Variants of a minibinder designed against a DUF6314 domain-containing protein

The starting design was a 67-residue minibinder that lay across the β-strands of its target, a DUF6314 domain-containing protein, touching them mostly through loops. All structures and binding effects described here came from computation rather than measurement.

Target sequence: MNTACGHPVCDLPAFLGGWWSLWRVISDPDGTRMGEFDGSGSFRAVDDVLVYEEQGTLRLGDYRGNAFRSLRYHVTGPGRAEVYFDYGGFFHTLDLRSGHCRTHHPCRDDLYQGEFGVADENRWWQRWVVSGPTKNHVLHTVFTRSDRIRVEGES

Starting binder sequence: MAKYIQLLDPPLNYRVPADPLPNIDADVIVFDEDDRPIAEGTLRFTARSGKSTITWRPYRGPAPAYR

Folding the sequences together gives this model.
Amino acid sequence: MNTACGHPVCDLPAFLGGWWSLWRVISDPDGTRMGEFDGSGSFRAVDDVLVYEEQGTLRLGDYRGNAFRSLRYHVTGPGRAEVYFDYGGFFHTLDLRSGHCRTHHPCRDDLYQGEFGVADENRWWQRWVVSGPTKNHVLHTVFTRSDRIRVEGES
Amino acid sequence: MAKYIQLLDPPLNYRVPADPLPNIDADVIVFDEDDRPIAEGTLRFTARSGKSTITWRPYRGPAPAYR
Repeated sequence: MNTACGHPVCDLPAFLGGWWSLWRVISDPDGTRMGEFDGSGSFRAVDDVLVYEEQGTLRLGDYRGNAFRSLRYHVTGPGRAEVYFDYGGFFHTLDLRSGHCRTHHPCRDDLYQGEFGVADENRWWQRWVVSGPTKNHVLHTVFTRSDRIRVEGES
Repeated sequence: MAKYIQLLDPPLNYRVPADPLPNIDADVIVFDEDDRPIAEGTLRFTARSGKSTITWRPYRGPAPAYR
């Protein structure tokens, strides 16, 4: 077990399910911001799979455009999942039982190192470090729950 | 007809409109308006020109992995 801890999660569907506001910063290795994403995401249960979808605005230099991405979280046990791309390819494992997780995705000459932390019931974050012969960047994402306030008849 | 592209960088696997193209180097899959993949390609961003371009080939089936 690593020494990092966060808010433990035993029931991934209960924690992840619903709507999140998220902000993602994309940086180069020198710390210079390459871009950002600002939007909303959702986890929706379909059988034993949490369908994750996010939509918002992606900015990369002068580029600004709408962007969408999705993943499939296959729940494999208390606090655990295997994360897949929408076409079925494996991405990485997730284990939030301690509220913190280190993971990776190897792909030929590139290495994708992930770190995940849960701050509380309404907030978690991800960090990805991408290193390879021709690409090097860091992503940091903060998720804040957005469906906690149940105000009927309001947007 | 191309409607959007799917970036294949695993932590940045965004689907974005096919026009304008984002300022990033990535392998991509091109989708039509019915969410069907119709092409694969390599997106290249050239900072000198400020332009992005895609070199295309026909879609050969499910991509084996994002990269």

The binder loop from Asp9 to Tyr14 ran over a mixture of aromatic, aliphatic and charged target side chains. Binder Arg15 paired its backbone with that of target Phe68, the loop from Pro20 to Ile24 rested against target Leu60 and Tyr63, and binder Tyr66 reached target Phe85 and Tyr87. This design served as the initial parent sequence, meaning the best design so far, from which each variant was made and against which it was judged. All mutations were in the binder.

The first variant was P10W+P22H. Pro10 had nestled against target Phe85, Phe91, His105 and Tyr112, with a backbone hydrogen bond to Arg69, while Pro22 lay on target Tyr63. The pair was predicted to render the binder far less sticky toward the target. No reliable bound arrangement emerged. Tryptophan may have been too bulky for the proline's site, although the effects of the two mutations could not be separated.

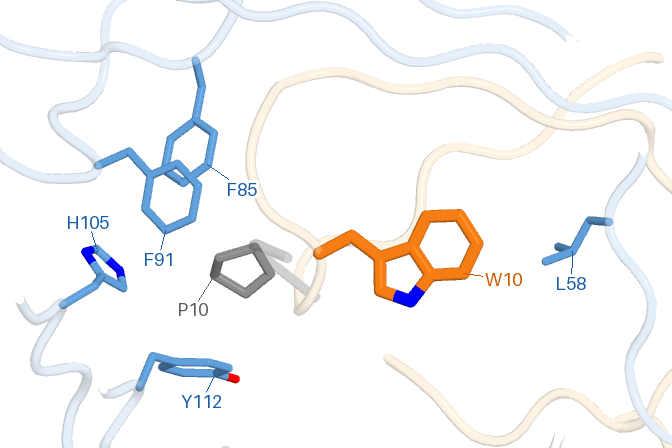
P10W laid onto the parent's pose near target Phe85, Phe91, His105 and Tyr112, with the old side chain gray, the new one orange and target residues blue. The close-ups each come from a single predicted structure, whose polar contacts are dashed; the description keeps to bonds found in a majority of the models.

Y14Q+P22V replaced the same Pro22 along with Tyr14, which had hydrogen-bonded to target Arg24 and Glu54 and packed among Phe37, Leu58, Ala67 and Arg69. The combination was expected to strongly disfavor complex formation, and the binder could not be placed with confidence. Glutamine can form hydrogen bonds but lacks a ring, so lost packing plausibly contributed, as might the change at position 22.

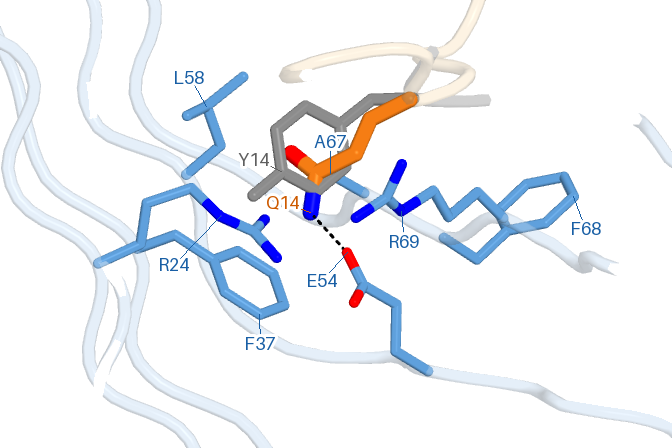
Y14Q among target Arg24, Phe37, Glu54 and Leu58.

D9T removed a carboxylate that had formed a salt bridge with target Lys135 and a hydrogen bond with His137. Predicted affinity stayed near that of the parent sequence, which was kept. Thr9 found no lasting partner, and binder Pro10 lost some contacts, but binder Tyr4 reached target Phe68 and binder Leu12 engaged target Arg24 and Arg69. These gains may have offset the losses.

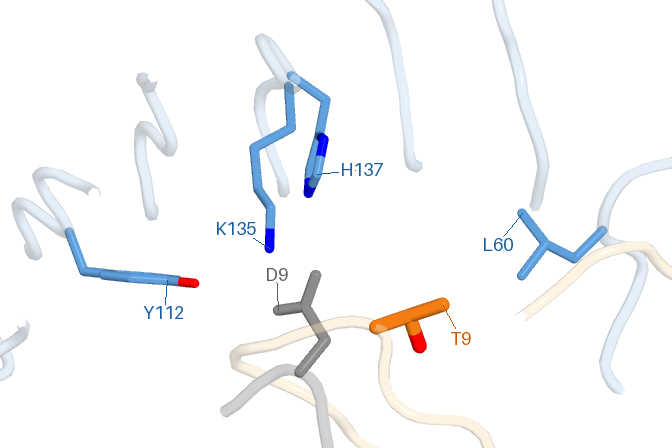
D9T beside target Tyr112, Lys135 and His137.

N23P changed a loop asparagine that had hydrogen-bonded to the backbone of target Leu60 and leaned on Leu60 and Tyr63. With this mutation, modelled binding improved, and the variant became the parent sequence. Proline gave up the hydrogen bond but kept the packing, while the backbone bond to target Arg69 shifted from binder Pro10 to Pro11. Because proline restricts the backbone, it may have held the loop in a shape suited to this hydrophobic patch.

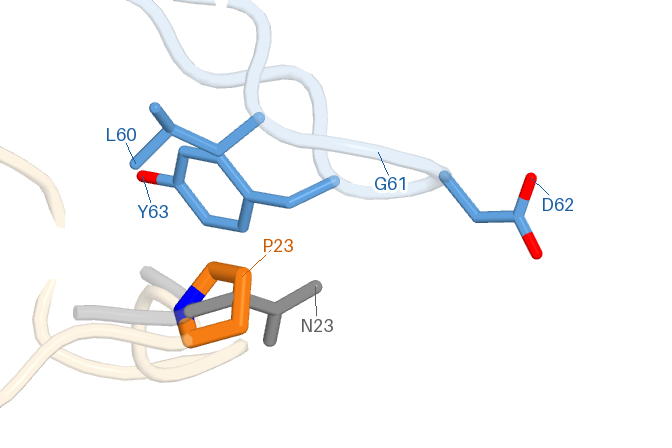
N23P next to target Leu60 and Tyr63.

Y66A truncated a tyrosine near the binder's C-terminus that, in this parent sequence, touched only target Phe85. The computed interaction kept about the same strength, and the mutation was not adopted. Ala66 made no persistent contact, suggesting that the ring had contributed little in this arrangement.

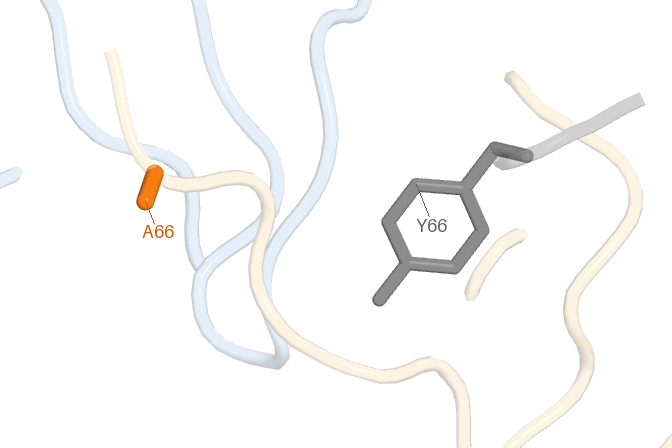
Y66A, with the parent binder laid onto the variant's pose and no target residue close enough to draw.

L12H+Y14E altered Leu12, which had rested on target Ile26 and Leu139, together with Tyr14, the partner of target Arg24 and Glu54. The binder was predicted to become much less sticky, and no dependable complex was obtained. Both mutations put more polar groups against hydrophobic surface, and glutamate might also have been repelled by target Glu54, but neither could be singled out.

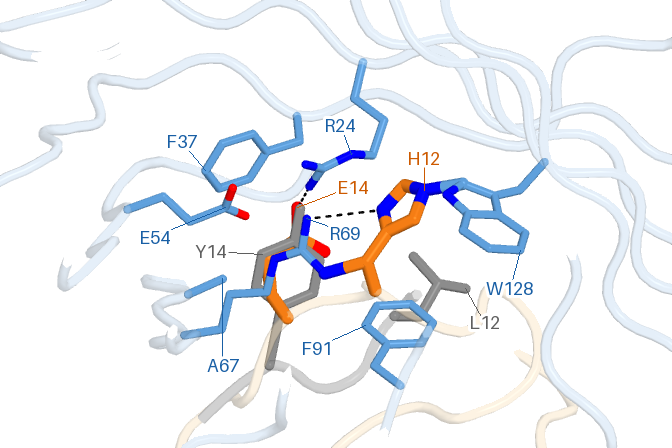
L12H+Y14E with target Arg24, Phe37, Glu54, Arg69 and Trp128.

P11T+I54L paired an interface mutation with one in a binder strand. Pro11 had packed against target Trp128 and Leu139 and bonded through its backbone to Arg69, whereas Ile54 had no regular contact with the target. The pair was predicted to favor complex formation, and both mutations were carried forward. Thr11 kept the packing and added target Tyr112, which binder Asp9 now also engaged, and the bond to target Arg69 returned to binder Pro10. Leu54 stayed out of the interface. The loop may have settled better around target Tyr112, though an effect of Leu54 on the binder's fold could not be excluded.

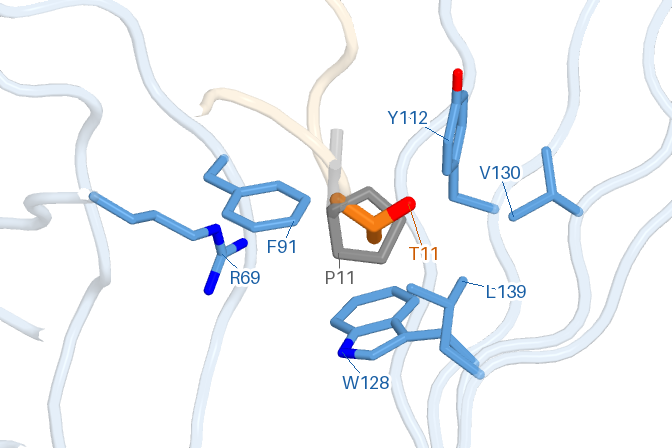
P11T facing target Arg69, Tyr112, Trp128 and Leu139.

T11G then removed the side chain lying on target Tyr112, Trp128 and Leu139. Computed affinity was essentially retained, and the parent sequence kept threonine. Gly11 only grazed the target, while binder Leu12 regained a contact with target Ile26 that the preceding variant had lost. Side-chain packing at position 11 therefore seemed dispensable.

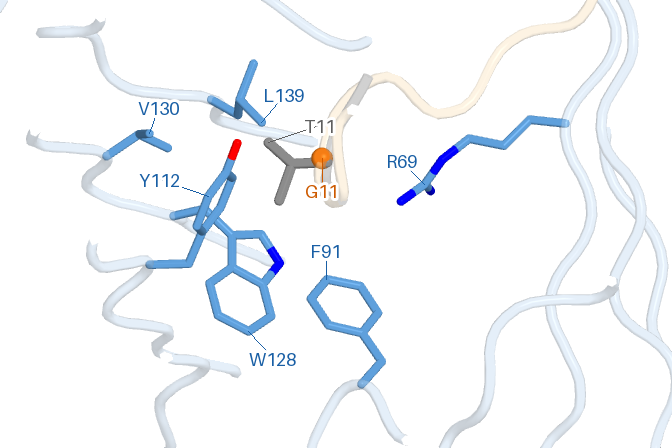
T11G near target Tyr112, Trp128 and Leu139.

N13D placed a negative charge where Asn13 had packed against target Arg69 and hydrogen-bonded to both that residue and the backbone of Ser70. With aspartate, predicted binding held steady, leaving the parent sequence unchanged. Asp13 lost the bond to target Ser70 but formed a salt bridge with Arg69, apparently an even exchange of polar interactions.

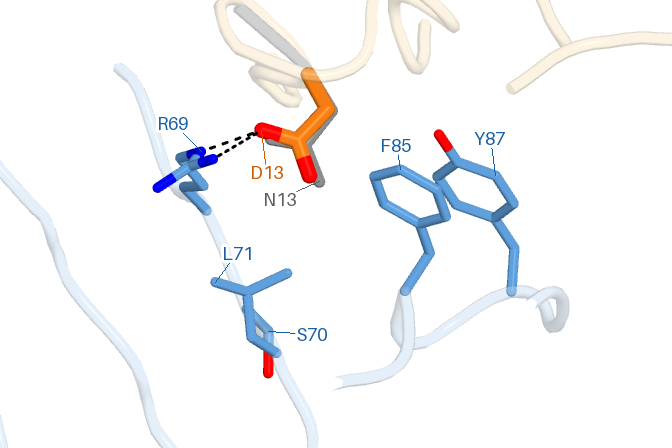
N13D alongside target Arg69 and Ser70.

R67E reversed the side-chain charge of the binder's terminal residue, which had lain against the likewise positive target Arg108 and made a backbone hydrogen bond to Lys135. The modelled interaction was about as strong as before, and the mutation was set aside. Glu67 formed no stable contact, and binder Tyr66 slipped off target Tyr87. Any relief from repulsion may have been cancelled by these losses.

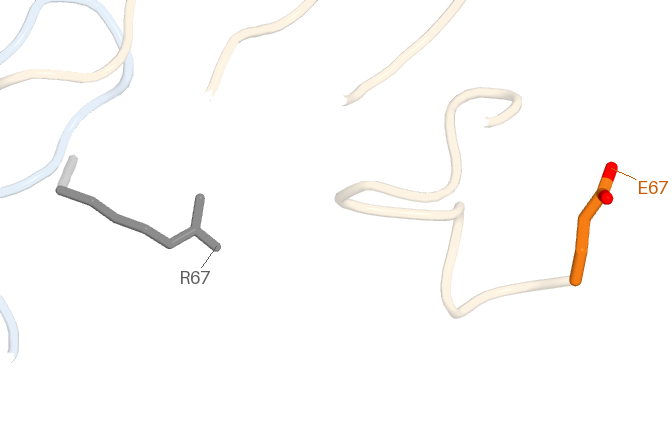
R67E, with the parent binder placed on the variant's pose and no target residue within drawing range.

V16A shortened a strand residue that had sat on target Ala67. It rendered the binder stickier in the prediction and joined the parent sequence. Ala16 itself merely brushed target Tyr63, Asn66 and Ala67, but its neighbors gained: binder Pro17 made a backbone hydrogen bond to target Tyr63, binder Tyr14 reached target Phe68, and binder Leu12 met target Ile26. The smaller side chain probably let this stretch lie closer to the target.

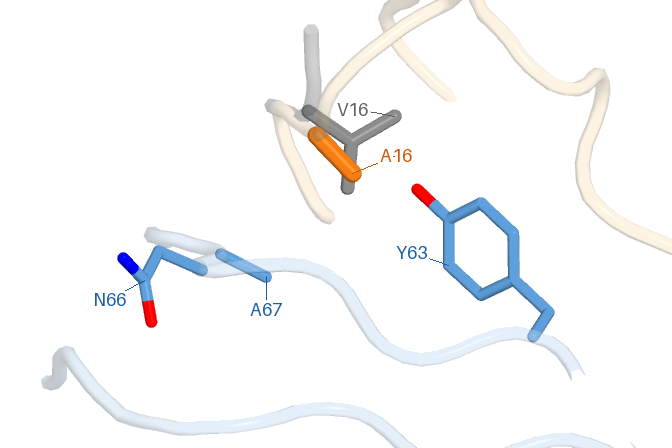
V16A opposite target Tyr63, Asn66 and Ala67.

N13M exchanged the amide bonded to target Arg69 and Ser70 for a longer, nonpolar side chain. This was computed to disfavor complex formation by a wide margin. Met13 packed against target Arg69, Leu71 and Phe85 but made neither hydrogen bond, and binder Tyr66 lost a bond to target Asp86. Since aspartate had been tolerated, this site appeared to need a polar partner for target Arg69 more than extra hydrophobic contact.

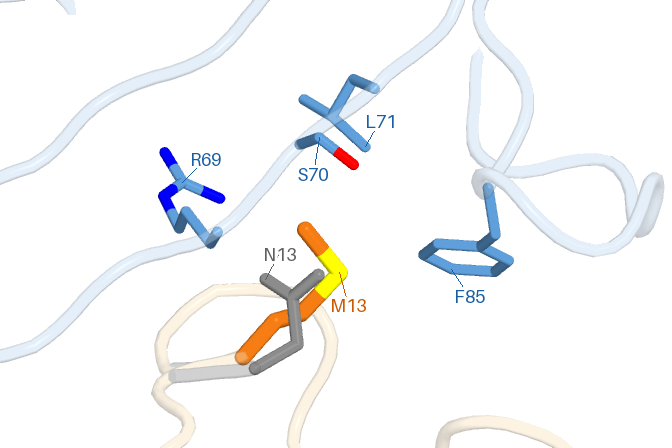
N13M with target Arg69, Ser70, Leu71 and Phe85.

P10Y+P20F introduced aromatic rings at Pro10, in the cluster around target Phe91 and Tyr112, and at Pro20, which had touched target Tyr63. Predicted affinity fell far below that of the parent sequence. Tyr10 kept the proline's packing partners and added target Cys107, and Phe20 still met target Tyr63. However, the backbone hydrogen bonds from binder positions 10 and 17 to target Arg69 and Tyr63 disappeared. Added bulk or lost rigidity at either site may have displaced the backbone.

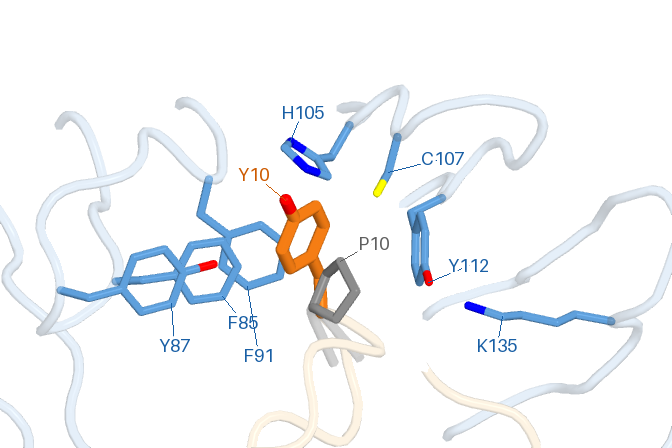
P10Y amid target Phe85, Phe91, His105, Cys107 and Tyr112.

Y66A was made again, now in a parent sequence whose Tyr66 packed against target Phe85 and Tyr87, hydrogen-bonded to Asp86 and made a backbone bond to Tyr87. With alanine, modelled binding weakened, so tyrosine stayed. Ala66 had no lasting contact, and binder Ala65 also left target Tyr87. The contrast with the earlier neutral result suggested that the tyrosine mattered once the binder's tail was more fully engaged.

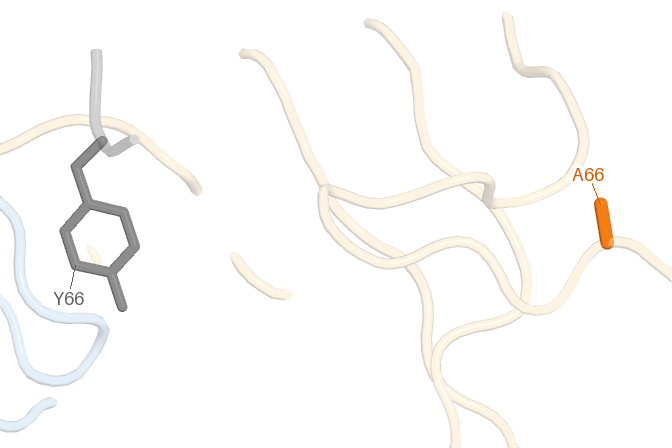
Y66A in the later parent sequence, with that binder laid onto the variant's pose and no target residue near enough to draw.

Y14G+I24W deleted the ring that reached target Arg24, Phe37 and Glu54, and enlarged Ile24, which had rested on target Leu60. The interaction was predicted to lose much of its strength, and no trustworthy placement was found. An emptied tyrosine site was a likely cause, although crowding by tryptophan could have contributed.

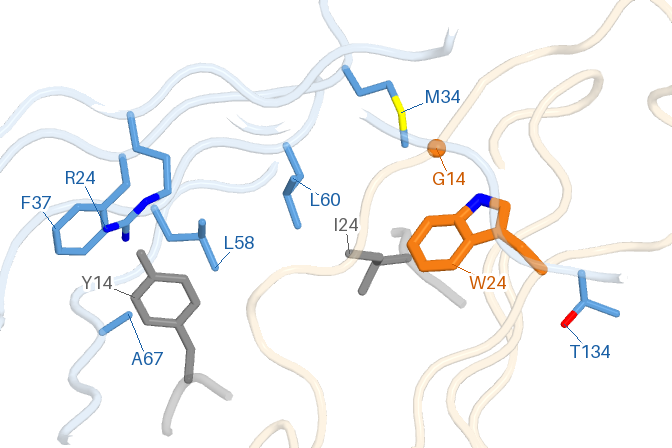
Y14G+I24W laid onto the parent's pose near target Arg24, Phe37, Leu58 and Leu60.

Y14H changed that tyrosine alone, putting a smaller ring in place of the one that bridged target Arg24 and Glu54. The binder was computed to be far less sticky toward the target. His14 kept the bond to target Glu54 and much of the packing but no longer reached Arg24 or Leu58, and binder Pro10 and Tyr66 also lost hydrogen bonds. The site evidently suited the full length of tyrosine, with a hydroxyl at the tip of a hydrophobic ring.

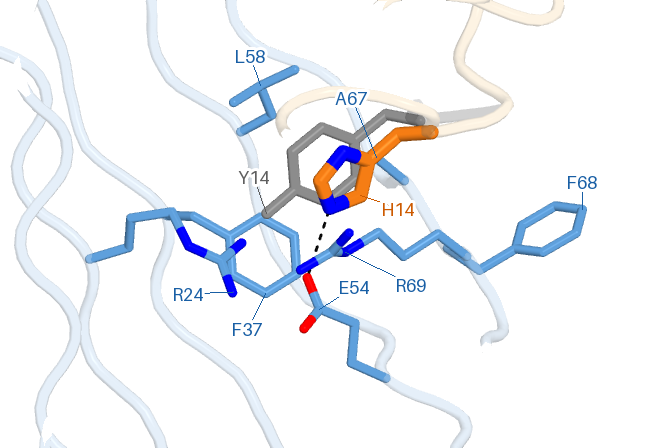
Y14H among target Arg24, Phe37, Glu54 and Leu58.

The best design overall carried P11T+V16A+N23P+I54L. Its predicted binding was far better than that of the starting design, and its interface was modelled with confidence.

Final binder sequence: MAKYIQLLDPTLNYRAPADPLPPIDADVIVFDEDDRPIAEGTLRFTARSGKSTLTWRPYRGPAPAYR

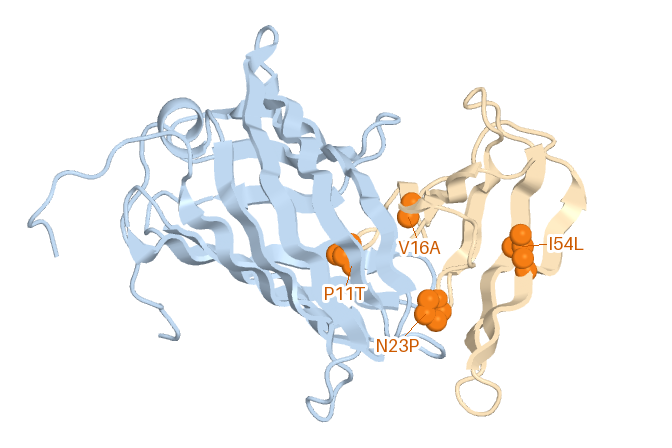
The whole final complex, with the target pale blue, the binder pale orange and the side chains that differ from the start as orange spheres.

Taken together, the predictions favored an interface built on binder positions 10 to 14. The clearest preferences were tyrosine at 14, spanning target Arg24 and Glu54, and a short polar residue, asparagine or aspartate, at 13 beside target Arg69. Compact proline at 10 in the target's aromatic cluster and leucine at 12 against target Ile26 and Leu139 also appeared preferred, though only paired mutations tested them. Around this core, the predictions favored small alanine at 16, proline at 23 against target Leu60 and Tyr63, and tyrosine at 66 when it could engage target Phe85, Asp86 and Tyr87. Binder positions 9, 11 and 67 tolerated the changes tried. The changes to avoid were shortening Tyr14, replacing the polar group at 13 with nonpolar bulk and, less certainly, exchanging the prolines at 10, 20 and 22 for larger side chains.